# Swapping side chains on a nanobody against a DUF177 protein

The target was a DUF177 domain-containing protein from Synergistota, possibly just one domain of it.

Target sequence: MKNIILSHYTVRDIEPEPWKETWDNLVDFGERMAPKLEPMNIKLKLRKVILDEITQETLMAGNMVTIQSPEIEVKETPIEELIMLEVGFAECDSCRVPDGVGFPCRTLKDFDGNDRMVLPEEFFMEATLRVAFKSQHEGSCSCSDCSSCASGCGDEEQGIRHKD

Starting nanobody: EVQLVESGGGLVRAGGSLRLSCAASLRDYDDENMEIGWFRQDPGKEREFVAAIFRRSGPTSYPDSVKGRFTISKDNARNAVYLQMNNLKPEDTAVYYCAVLILGDGDPPGKVYWGQGTQVTVSS

The starting binder lay mainly against the target helix carrying E122, E126, L129, R130 and F133. CDR2 met its charged residues, the framework covered F133 through H137, and CDR3 reached a second helix around the target's K36. Numbering is sequential along each chain, not an antibody scheme. All structures and binding effects here are model predictions, not experimental findings.

## 1. R56→S

The binder's R56, in CDR2, formed salt bridges with the target's D112 and E122 and leaned on its F111 and E126. With this swap, binding was presumably much reduced, and no reliable pose emerged. Serine probably lacked both the reach and the charge for that acidic patch.

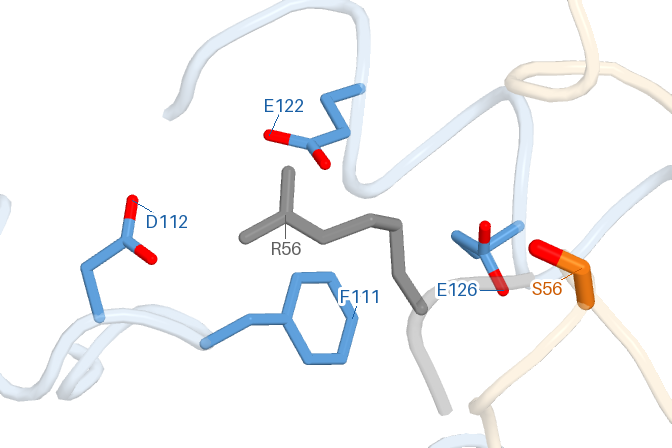
R56→S overlaid on the earlier pose near F111, D112, E122 and E126, with the old side chain gray, the new one orange and target residues blue. The close-ups each come from a single predicted structure, whose polar contacts are dashed; the text counts only contacts that most of the models share.

## 2. G37→F and G104→S

The binder's G37, in CDR1, grazed the target's F133, while G104, in CDR3, hydrogen-bonded through its backbone to the target's K36. The pair appeared highly detrimental to predicted binding and gave no dependable pose. Either glycine may have provided necessary room or backbone freedom.

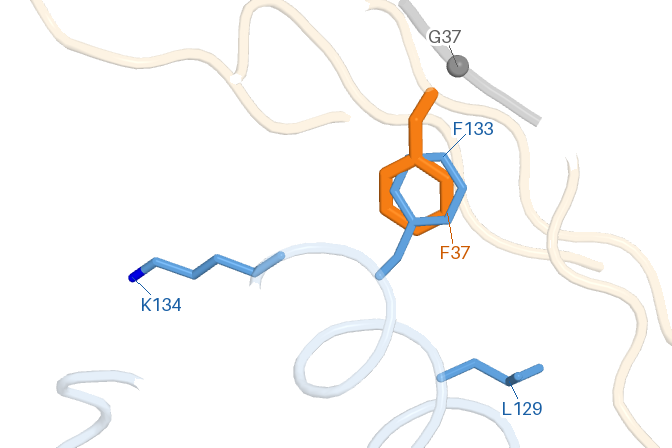
G37→F overlaid on the earlier pose near the target's L129, F133 and K134.

## 3. G110→L, K111→Q and V112→N

In CDR3, G110 shared a backbone hydrogen bond with the target's K36, K111 brushed its M40, and V112 rested on its Q136. The predicted affinity exceeded that of the starting design, making this variant the running best.

L110 now packed against the target's L37 and M40, N112 hydrogen-bonded to its Q136, and Q111 had no lasting contact. The pose shifted, costing the binder's S57 its bonds to target R130. Covering a hydrophobic patch with leucine plausibly helped, though the swaps were not separated.

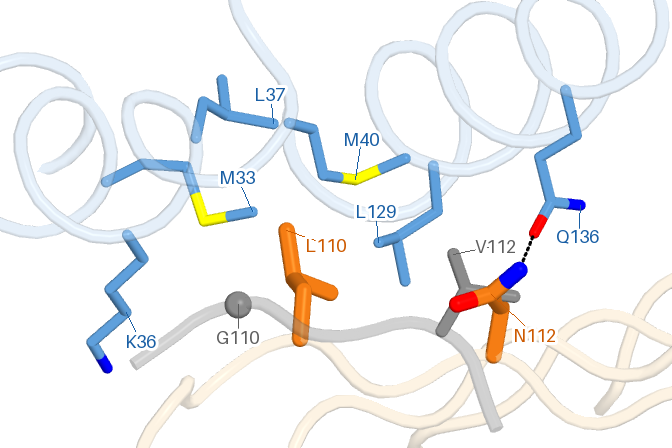
G110→L and V112→N among the target's M33, K36, L37, M40, L129 and Q136.

## 4. I36→V, R56→K and S57→A

The binder's I36, in CDR1, hardly reached the target's F133. R56 held its salt bridges, and both it and S57 lay against target F111. These swaps were expected to weaken binding severely, with no convincing pose. Lysine kept the charge, so arginine's broader hydrogen-bonding head may have mattered, but either other swap could have been responsible.

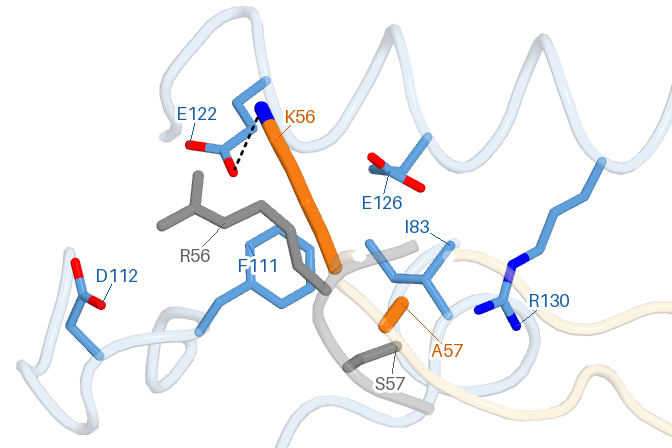
R56→K and S57→A near the target's F111, D112, E122, E126 and R130.

## 5. V100→L

The binder's V100, in CDR3, only skimmed the target's F133. With leucine there, binding was presumably maintained, and the running best stood. The pose moved, but L100 merely grazed target F133 and Q136, suggesting the extra carbon found little to cover.

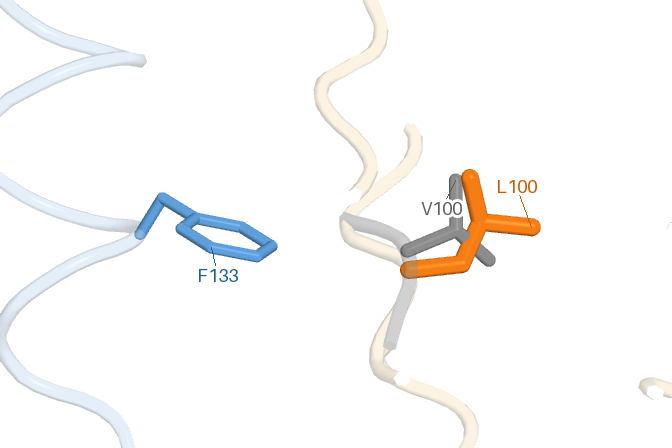
V100→L beside the target's F133.

## 6. R56→S

This swap returned on the variant 3 background, where R56 still paired with the target's D112 and E122 and touched its F111. It appeared strongly detrimental to predicted binding, again leaving no trustworthy pose. The revised CDR3 apparently could not compensate for the missing arginine.

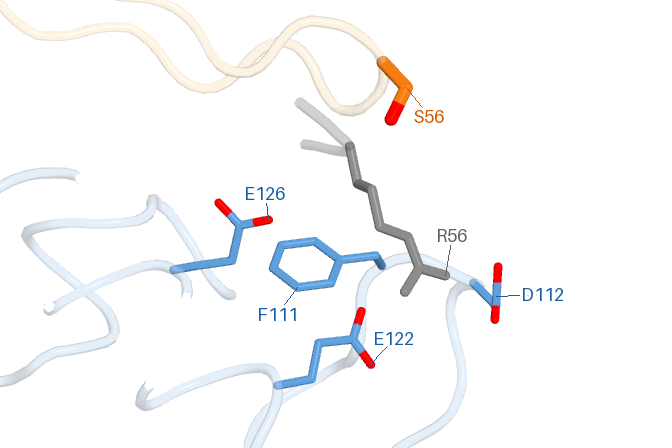
R56→S overlaid on the earlier pose near the target's F111, D112, E122 and E126.

## 7. P109→L

The binder's P109, in CDR3, sat against the target's K36. The computed affinity with leucine trailed far behind the running best, and no pose was credible. Proline's ring may have held the loop in a shape that presented neighboring L110 to the target.

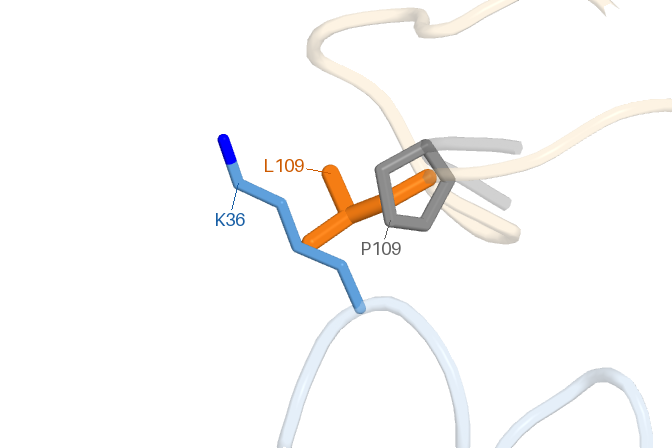
P109→L beside the target's K36.

## 8. G37→L, P59→L and L110→F

The binder's G37 lightly touched target F133, P59 in CDR2 met target M84, and L110 covered target L37 and M40. The combination was expected to weaken binding sharply and produced no reliable pose. All three swaps added bulk, so crowding was plausible, but its location was unclear.

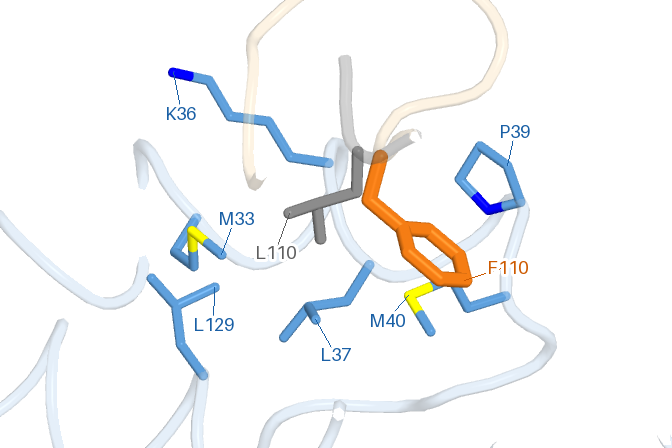
L110→F overlaid on the earlier pose near the target's M33, K36, L37, P39, M40 and L129.

## 9. P59→N and L103→K

The binder's P59 rested on target M84, and L103, in CDR3, on target M125. With both swaps applied, binding was presumably greatly reduced, and no dependable pose remained. Two methionine contacts received polar or charged replacements, either of which might have fitted poorly.

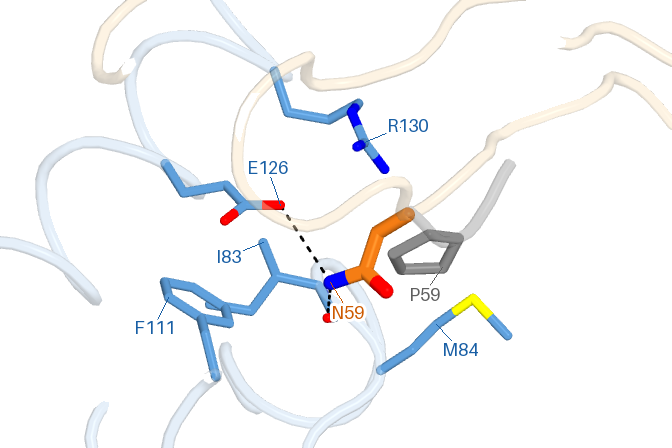
P59→N near the target's I83, M84, F111, E126 and R130.

## 10. R55→L and N112→F

The binder's R55, in CDR2, had no persistent target contact, while N112 touched and hydrogen-bonded to target Q136. The pair appeared beneficial to predicted binding, and both swaps joined the running best.

F112 packed against the target's F133 and Q136, while L55 still had no steady partner. In the shifted pose, the binder's T60 and S61 reached target R130. Aromatic packing may have outweighed the lost hydrogen bond, though a contribution from position 55 could not be excluded.

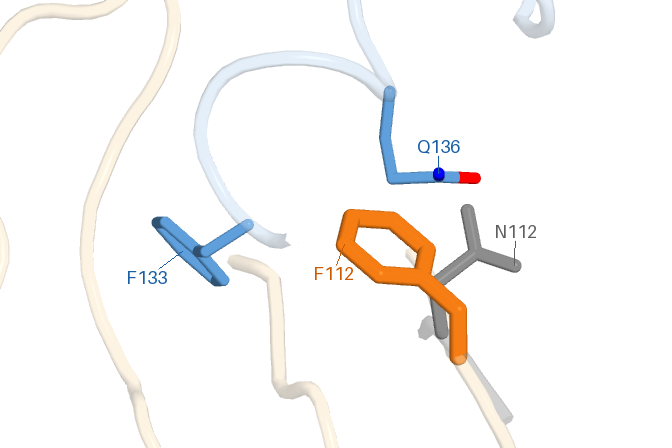
N112→F beside the target's F133 and Q136.

## 11. L110→F

The binder's L110 now nestled among the target's M33, K36, L37 and M40. The predicted affinity with phenylalanine fell far below that of the running best. F110 kept those partners and added target L129, but the binder's L101 lost its contact with that residue. The rigid ring probably crowded a space that leucine already filled well.

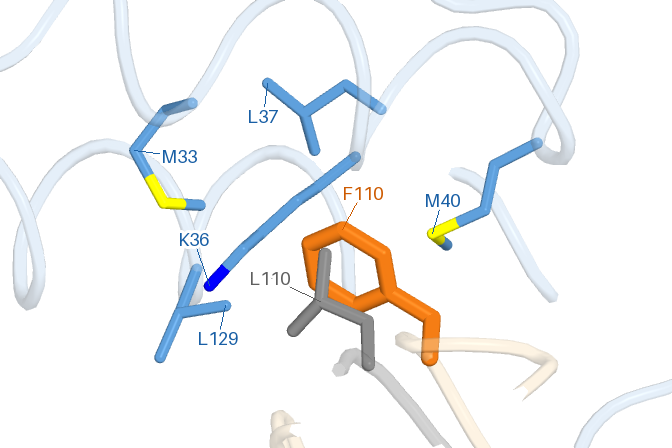
L110→F among the target's M33, K36, L37, M40 and L129.

## 12. N33→Q, L101→M and F112→P

The binder's N33, in CDR1, touched target M125. In CDR3, L101 contacted the target's M40, L129, A132 and F133, and F112 its F133 and Q136. This set was expected to weaken binding and was not kept.

The pose shifted, with Q33 adding target E126 and M101 adding target Q136. P112 gained target M40 but let go of F133. Losing that aromatic pairing was one possible cause among the three changes.

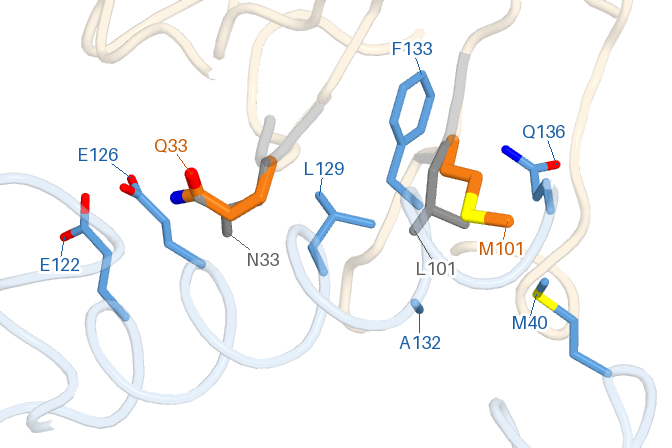
L101→M and N33→Q near the target's M40, E126, L129, F133 and Q136, with the old binder overlaid on the new pose.

## 13. L55→W

The binder's L55 made no sustained contact with the target. With tryptophan there, binding was presumably enhanced, and this became the running best. W55 had no steady contact either, so the interface did not explain the gain. An indirect effect on CDR2's shape was conceivable.

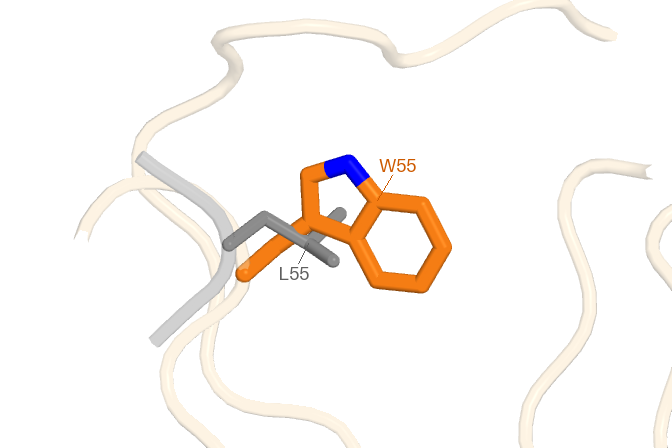
L55→W, with no target residue close enough to draw.

## 14. P59→S

By now the binder's P59 lay against the target's I83, M84 and F111, with a backbone hydrogen bond to its R130. Serine appeared beneficial to predicted binding and was carried forward.

The pose shifted, and S59 gave up target F111 but added hydrogen bonds to target E126 and R130. A small hydroxyl seemed well suited to this charged pair. Leucine and asparagine might have been too large, although both had been tried only alongside other swaps.

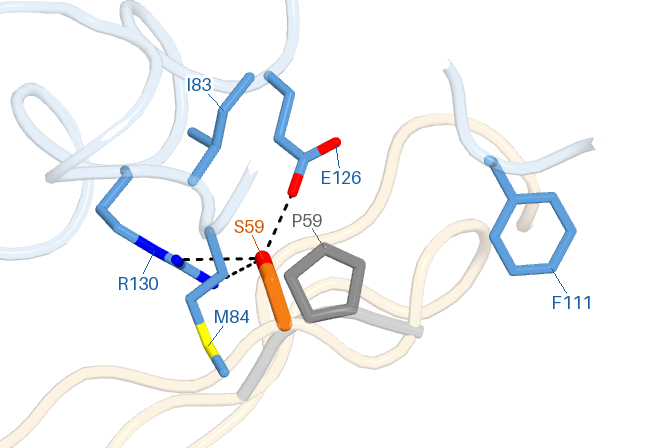
P59→S among the target's I83, M84, F111, E126 and R130.

## 15. N33→L and L103→H

The binder's N33 and L103 both rested on target M125. The computed affinity with these swaps trailed the running best by a wide margin.

L33 had no steady contact, and H103 instead touched and hydrogen-bonded to target K36. The binder's M34 picked up M125 as the pose shifted, but its E35 lost a salt bridge to target R130. That rearrangement may have cost more than the new bond returned.

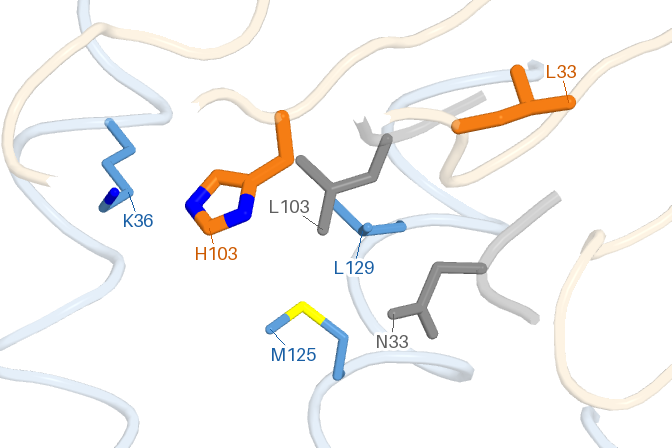
L103→H and N33→L near the target's K36, M125 and L129.

## What this target wants from a binder

The best design was variant 14, carrying R55→W, P59→S, G110→L, K111→Q and V112→F relative to the start. It had a confidently modelled interface and was predicted to bind far better than the starting nanobody.

Final sequence: EVQLVESGGGLVRAGGSLRLSCAASLRDYDDENMEIGWFRQDPGKEREFVAAIFWRSGSTSYPDSVKGRFTISKDNARNAVYLQMNNLKPEDTAVYYCAVLILGDGDPPLQFYWGQGTQVTVSS

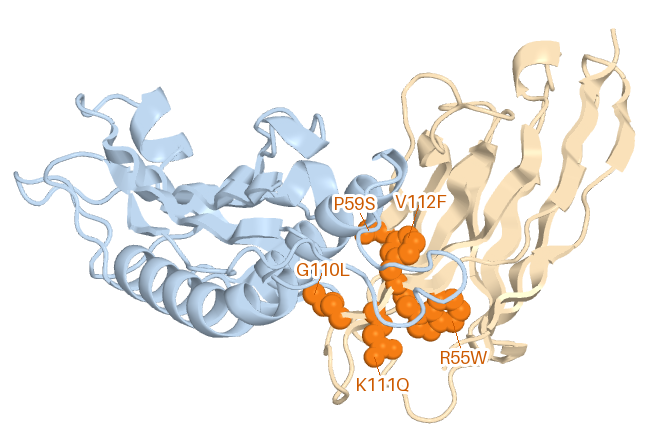
The final complex, with the target pale blue, the binder pale orange and side chains differing from the start as orange spheres.

The predictions favored a hydrophobic core around the target's L129 and F133, supplied by the binder's F39, F49, F54, L101 and F112. The neighboring patch at target L37 and M40 suited leucine at binder position 110, with proline preceding it.

Along the charged edge, they favored the binder's R56 facing target E122, and small hydroxyls at positions 57 and 59 bonding to target E126. The binder's S59 and E35 also engaged target R130. Tryptophan was preferred over leucine at binder position 55, for unclear reasons.

The clearest binder swaps to avoid were R56→S, P109→L and L110→F, each predicted to be very costly alone. Bulk at binder position 37 and polar replacements for L103 also looked unfavorable, though only in combination with other swaps.